Mutating a nanobody against a Branchiostoma cofilin-like protein

The target was a cofilin-like protein from Branchiostoma: MASGIKVTDEVVTAYDEVKQKHKFKYVTFKVSNCDTKIIVEDKVKESTWEEFQASFPKDGARWSVYDFDYKNKEGQDRNKLILVKWCPDTIKIKAKMMHSSSSHALKKTCPGVVIQASDRDELNFDEVRDKILQTSQ

The starting nanobody, numbered sequentially along its chain, was: QVQLQESGGGLVQAGGSLRLSCTTSGFTVYSYSNSWFRQAPGEEREFVGRILAGSDITRYADSVKGRFTISRDNAKNTFYLQMNSLKTEDTAVYYCAARSDDSSNRYWGQGTQVTVSS

In silico complex, binder last:
């Protein structure tokens, strides 16, 4: 179920910098080189969705908190904080399991609408928006 | 035990049609996002289309949009790829796949060959 990998204080700070302070459009997290902690990899001030979509590596798992702007079915502007769980199909099973088990601690620390993606096509803007609309309103 | 098995592949002339089936067990097709991928020799596996979990919402790669349609039969626990107006570029091994929205674990079929002759 949950791993023993610890969410660092820098992750909490980075989340707040997106959620409350609006300093960054998104922040990205990864497992540390020693497989002991979730750490901040990058903080990005301005980004299009397409730049964000392209930022994920084909050969490594990541998490990202993104300040997502969209229009609902009625055409009204909406905003949600999303937690992207990026876990490409091509990585080793051990890495997938570590990412999956570590996600429980991260979801508690960095709440947002969870979006699981195993390839870039699952990060298509319209697909993400439609998933949010199914679950959040 | 989750299992997926493709059927319906074969040889077809350009301009023709073919319907692939993915028979599944170990999960309810409506509860998972159900996808088709394809891989031509020497190429990376590419996304073809998906029907989203818990809905009838579909997405398609630009290269197949308007020609291919994904559907499901919940009673048979099966989903389909209807391929119309086939082109030689559509020649590939086609794979069905399924994943729940809360898991990183995608399950795959073994693949079925589709060959479109000119």

All structures and binding effects described here, however plausible, were computed rather than measured.

The first variant changed the binder's R to N at position 59 and R to L at position 106. R59, in CDR2, had rested against target E127, while R106, in CDR3, had formed salt bridges with target D89, D119 and E122. Here the mutations lowered predicted binding sharply. No reliable bound structure emerged. Removing positive charges from an acidic surface was the likely cause, though neither mutation could be blamed alone.

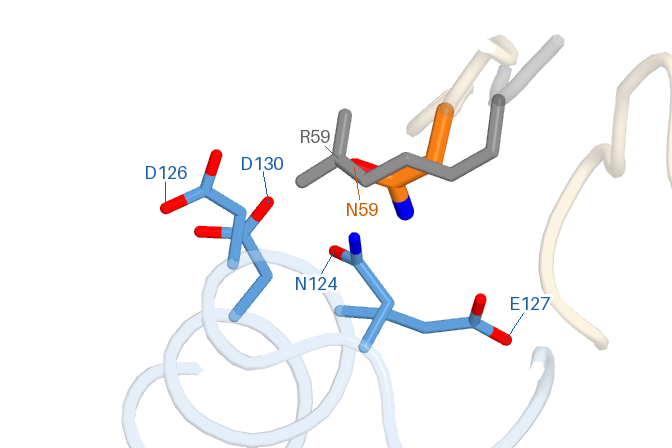
R to N at position 59, with the old side chain gray, the new one orange, and target N124, D126, E127 and D130 blue. The close-ups each come from a single predicted structure, whose polar contacts are dashed; the text follows the consensus of the predictions, so the two can differ.

The next variant, also built on the starting design, combined R to L at position 50 with R to Y at position 106. Binder R50, in CDR2, had touched target E122 and paired with E127, complementing the salt bridges of R106. On this prediction, the mutations would make binding much weaker. The binder could not be placed with confidence, probably because neither replacement offered a charge to those carboxylates.

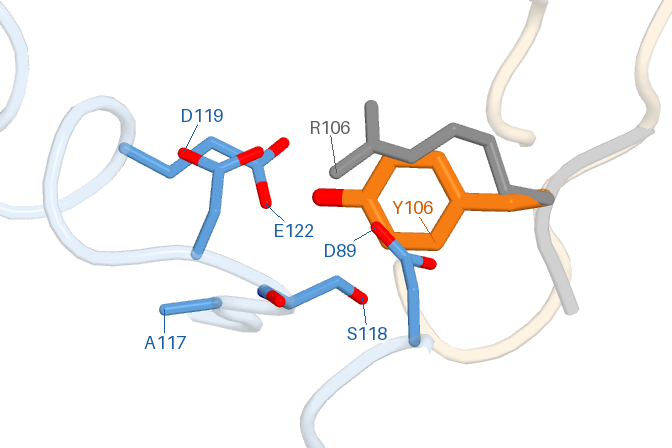
R to Y at position 106, overlaid on the earlier design's pose, near target D89, D119 and E122.

In CDR2 came L to Q at position 52 and I to K at position 57. The leucine had lain against target E127 and K131, and the isoleucine against D130. Under these mutations, the modelled affinity moved upward, and the variant became the current lead. Q52 hydrogen-bonded to target D130 and K57 formed a salt bridge with it, although binder S55 lost its hydrogen bond to target Q134. Polar partners seemed to suit this charged helix better than hydrocarbon did, but the credit belonged to the pair.

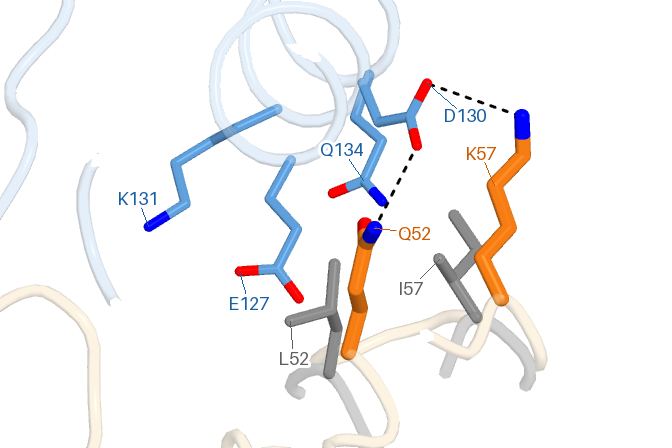
L to Q at position 52 and I to K at position 57, beside target E127, D130, K131 and Q134.

R to K at position 99 altered a CDR3 residue that touched target Q116, hydrogen-bonded to S118 and paired with E122. Predicted affinity after this mutation stood below that of the current lead. Lysine kept the salt bridge and bonded to Q116, but only leaned on S118, and binder Q52 lost its hydrogen bond. Charge alone apparently could not replace arginine's broad, flat tip.

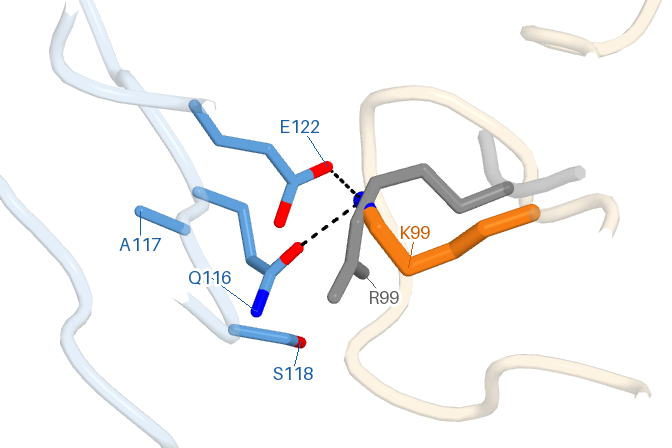
R to K at position 99, with target Q116, S118 and E122.

V to A at position 29 trimmed a CDR1 residue that had no lasting contact with the target. The prediction: about the same binding, so the mutation was not kept. Alanine also stayed clear of the target, which probably explained the indifference despite some shifted contacts elsewhere.

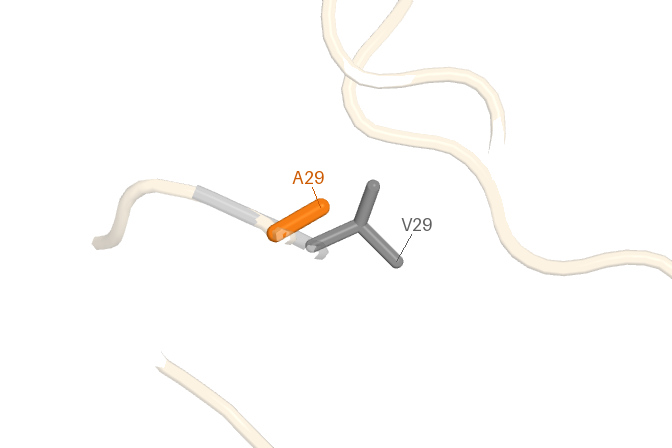
V to A at position 29, with no target residue close enough to draw.

Q to M at position 52 replaced the binder glutamine that hydrogen-bonded to target D130. Here the mutation reduced computed binding. Methionine lay across target E127, D130 and K131 without that bond, while binder R99 lost its bond to S118 and sat near the like-charged target K131. Touching more of this helix seemed a poor trade for a polar partner.

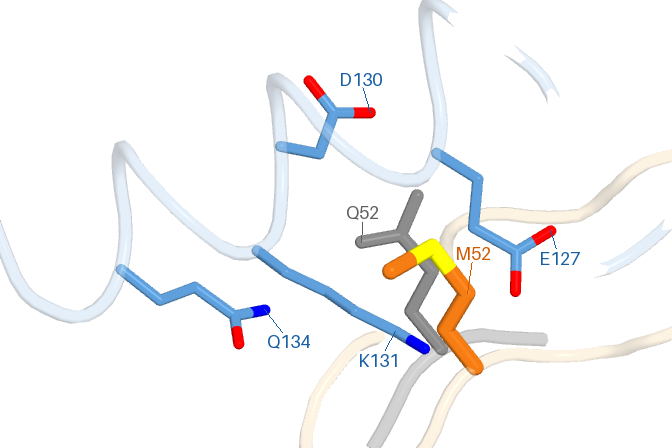
Q to M at position 52, with target E127, D130 and K131.

D to G at position 101 removed a CDR3 side chain that sat against target K131 in a salt bridge. On this prediction, the mutation would make binding stronger, and it joined Q52 and K57 in the current lead. Glycine only grazed K131, but neighbouring binder D102 gained a salt bridge with target K107 and a contact with V114, and framework E44 paired with target K58. Glycine's flexibility may have let the loop settle into an arrangement worth more than the lost bridge.

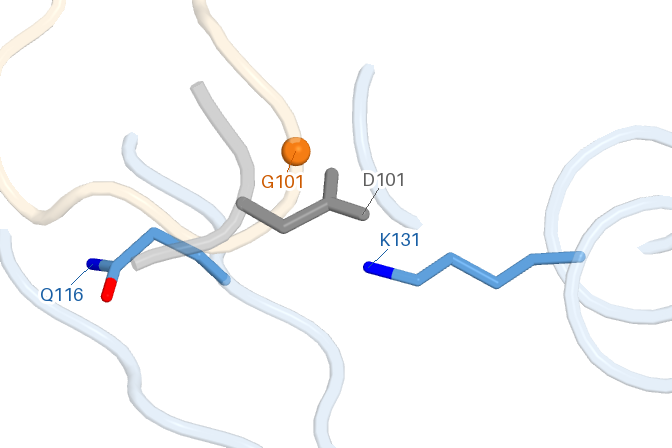
D to G at position 101, with target Q116 and K131.

The following variant paired R to Y at position 99 with D to W at position 102. R99 had engaged target Q116, S118 and E122, and D102 had a backbone hydrogen bond with target K85 besides its K107 and V114 contacts. Under these mutations, the expected affinity fell a long way. No dependable pose was found. Bulky rings in place of charged residues probably disturbed both fit and charge pairing, though their separate effects were unknown.

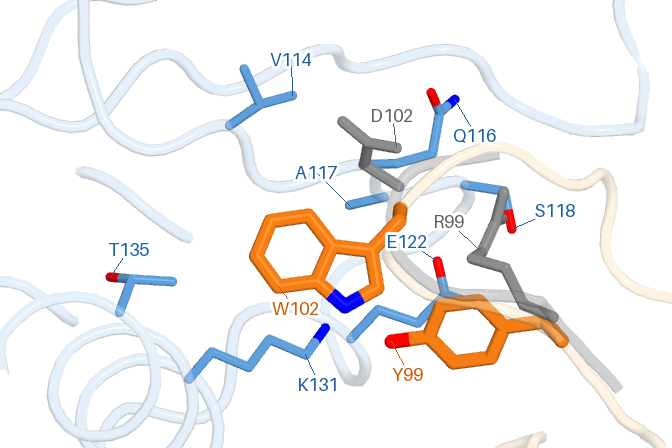
R to Y at position 99 and D to W at position 102, with target V114, Q116, S118 and E122.

R to H at position 59 then came with D to Q at position 102. In the current lead, R59 hydrogen-bonded to the backbone of target D121, touched N124 and paired with E127, while D102 paired with target K107. Modelled affinity afterwards stood far below that of the current lead. Histidine bonded to N124 and still touched E127, and glutamine kept only the V114 contact. Losing a salt bridge in each loop was a plausible cause.

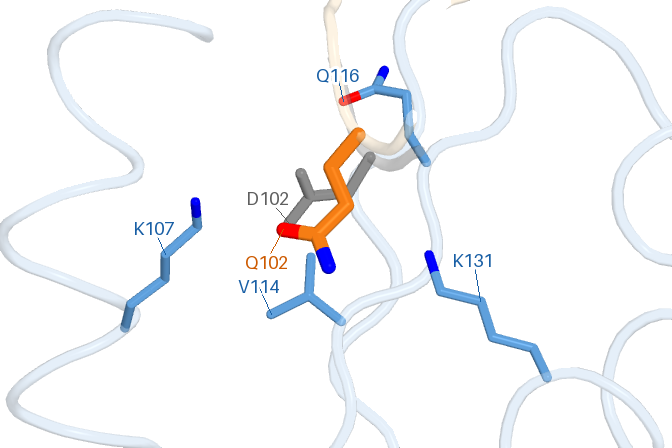
D to Q at position 102, with target K107, V114, Q116 and K131.

R to H at position 59 was also combined with S to D at position 104, changing the partner of target E127 and a CDR3 serine that just brushed target K85, S100 and Q116. The computed result: a worse binder. Histidine behaved as before, while D104 formed a salt bridge with K85 and a hydrogen bond to S100. The smaller drop could have reflected either these new bonds or the retention of binder D102.

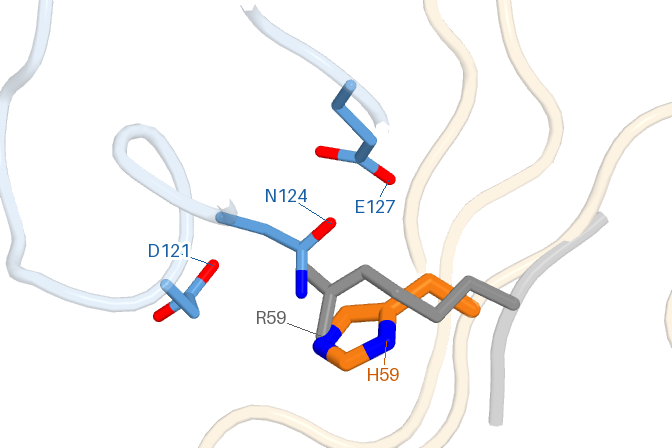
R to H at position 59, with target D121, N124 and E127.

K to I at position 57 and R to K at position 99 replaced the lysine paired with target D130 and the arginine spanning target Q116, S118 and E122. Here the mutations cut predicted binding heavily. Isoleucine hardly reached D130, and K99 kept its bridge to E122 but lost S118. Binder Q52, R59 and D102 also shed contacts. The mutation at 99 alone had cost less in an earlier lead, hinting that K57 contributed too.

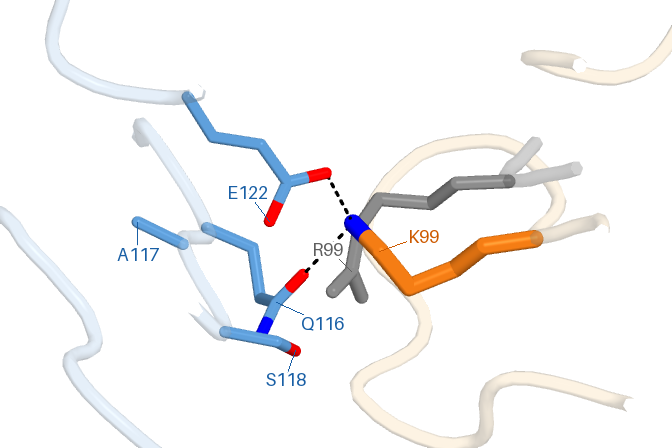
R to K at position 99, near target Q116, A117, S118 and E122.

S to L at position 31 enlarged a CDR1 residue with no persistent target contact. On this prediction, the mutation would leave binding much the same, and it was not carried forward. Leucine found no partner either, presumably because it lay too far from the target.

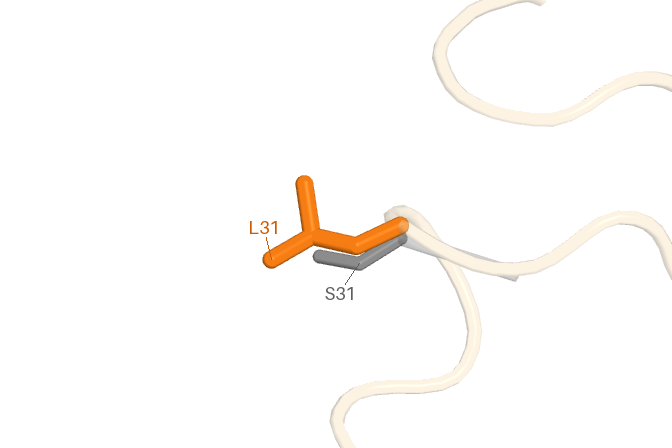
S to L at position 31, with no target residue in drawing range.

R to K at position 59 exchanged one positive side chain for another where the binder met target D121, N124 and E127. Under this mutation, the computed affinity moved steeply downward. Lysine still lay against N124 and E127, but made neither the backbone hydrogen bond nor the salt bridge. The position seemed to need well-placed polar bonds more than a charge.

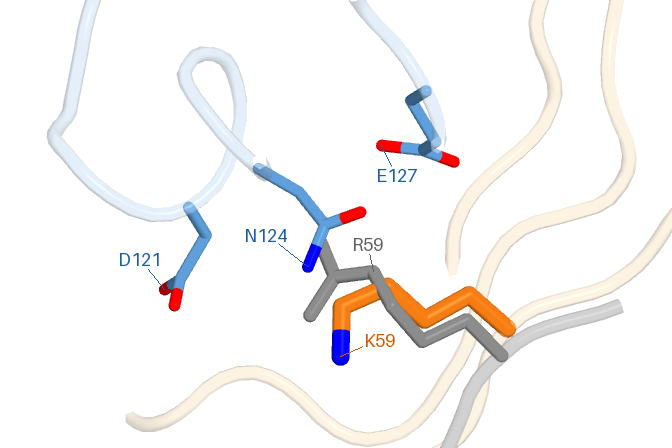
R to K at position 59, with target D121, N124 and E127.

R to K at position 50 made the same exchange at another arginine that bonded to the target's D121 backbone and paired with E127. Expected affinity afterwards stood far beneath the current lead's. Lysine kept the salt bridge but lost the backbone bond, and binder Q52 lost its bond to target D130. Arginine's branched tip could probably serve both partners in a way that a single amine could not.

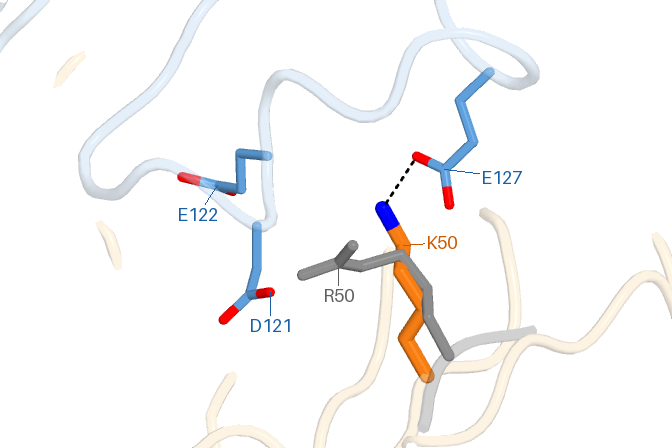
R to K at position 50, with target D121, E122 and E127.

R to Y at position 50 put an aromatic ring in place of that same link to target D121 and E127. The prediction: a much worse binder. No trustworthy pose remained to inspect, but the result agreed with the leucine and lysine variants in suggesting a need for both arginine's charge and its shape.

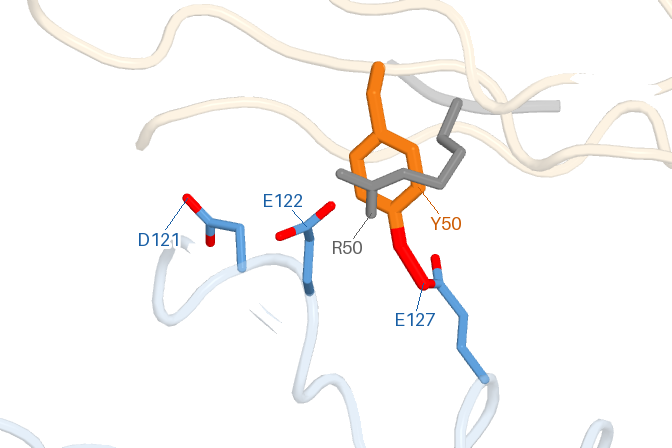
R to Y at position 50, with target D121, E122 and E127.

R to G at position 59 and D to E at position 102 removed the side chain facing target D121, N124 and E127 and lengthened the one facing target K107. Here the mutations lowered modelled binding. Glycine made no stable contact, whereas glutamate preserved the contacts with K85, K107 and V114, so position 59 was the likelier cause. The contacts did not explain why this cost less than lysine at 59.

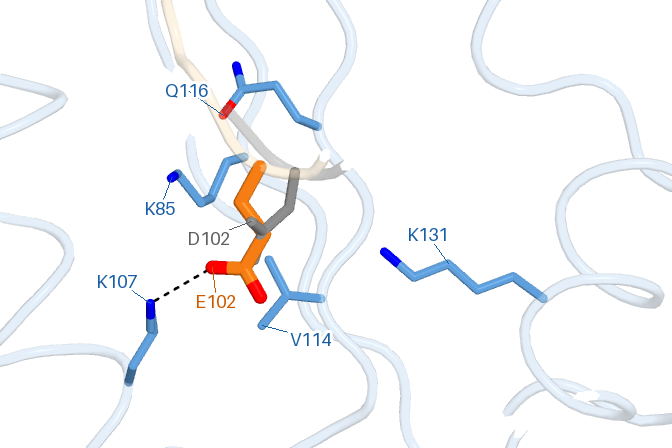
D to E at position 102, with target K85, K107 and V114.

R to Y at position 59 again replaced the arginine bonded to target D121 and E127. On this prediction, the mutation would make binding little different, and the current lead kept its arginine. Tyrosine rested on target E127 and D130 and hydrogen-bonded to D130, while binder Q52 lost its own bond there. Ring packing and a bond to a carboxylate, which histidine, lysine and glycine had not made, may have offset the losses.

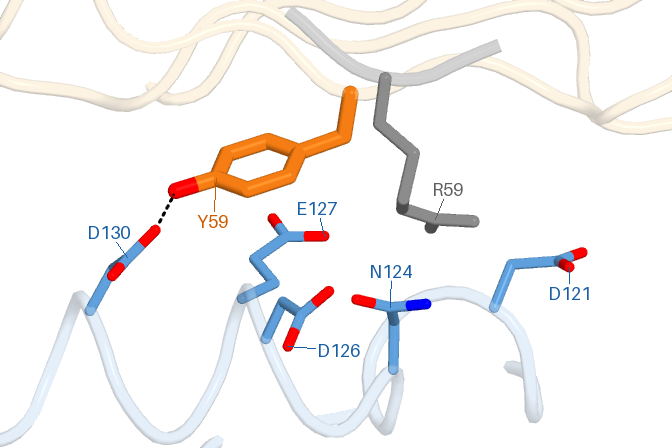
R to Y at position 59, with target D121, N124, E127 and D130.

N to S at position 34 shortened a CDR1 residue that made no consistent target contact. Predicted affinity afterwards stood roughly level with that of the current lead, which was retained. Serine likewise stayed off the target, and the loss of contact between framework W108 and target D89 appeared to matter little.

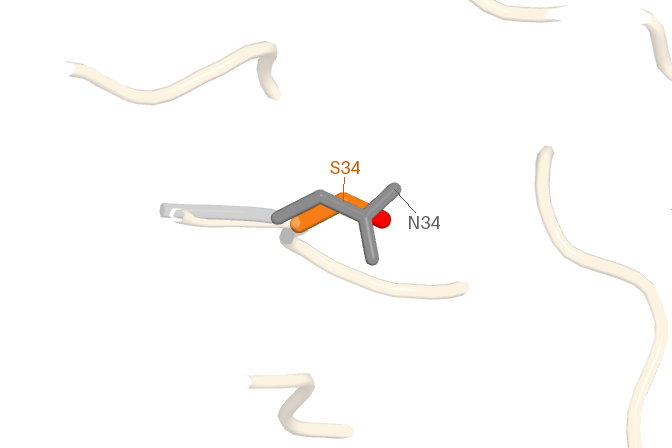
N to S at position 34, with no target residue near enough to show.

The best design overall carried L to Q at position 52, I to K at position 57 and D to G at position 101. It was predicted to bind far better than the start, with moderate confidence in its interface.

Its sequence was: QVQLQESGGGLVQAGGSLRLSCTTSGFTVYSYSNSWFRQAPGEEREFVGRIQAGSDKTRYADSVKGRFTISRDNAKNTFYLQMNSLKTEDTAVYYCAARSGDSSNRYWGQGTQVTVSS

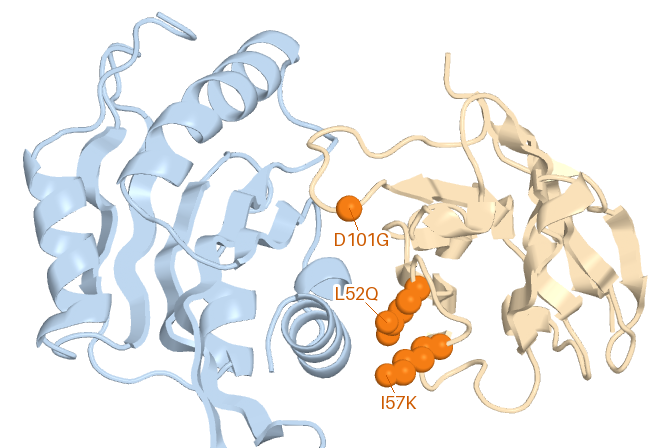
The whole final complex, with the target pale blue, the binder pale orange and the side chains that differ from the start as orange spheres.

Taken together, the predictions favored a binder that met this target's acidic surface with precisely placed positive charges and hydrogen bonds. Arginine was preferred at binder position 50, facing target D121 and E127, and at 99, facing S118 and E122. Binder R106, facing target D89, D119 and E122, also looked important, though it was never changed alone. Position 59 accepted arginine or tyrosine, each of which bonded to a target carboxylate.

Around that core, the predictions favored glutamine at 52 and lysine at 57 for target D130, glycine at 101, and probably an acidic side chain at 102 for target K107. Framework E44, F47 and W108 added contacts but were never mutated, and the CDR1 mutations made little difference. The changes to avoid were replacing polar partners of the target's charged residues with side chains that could only pack against them, and treating lysine as a stand-in for arginine at 50, 59 or 99.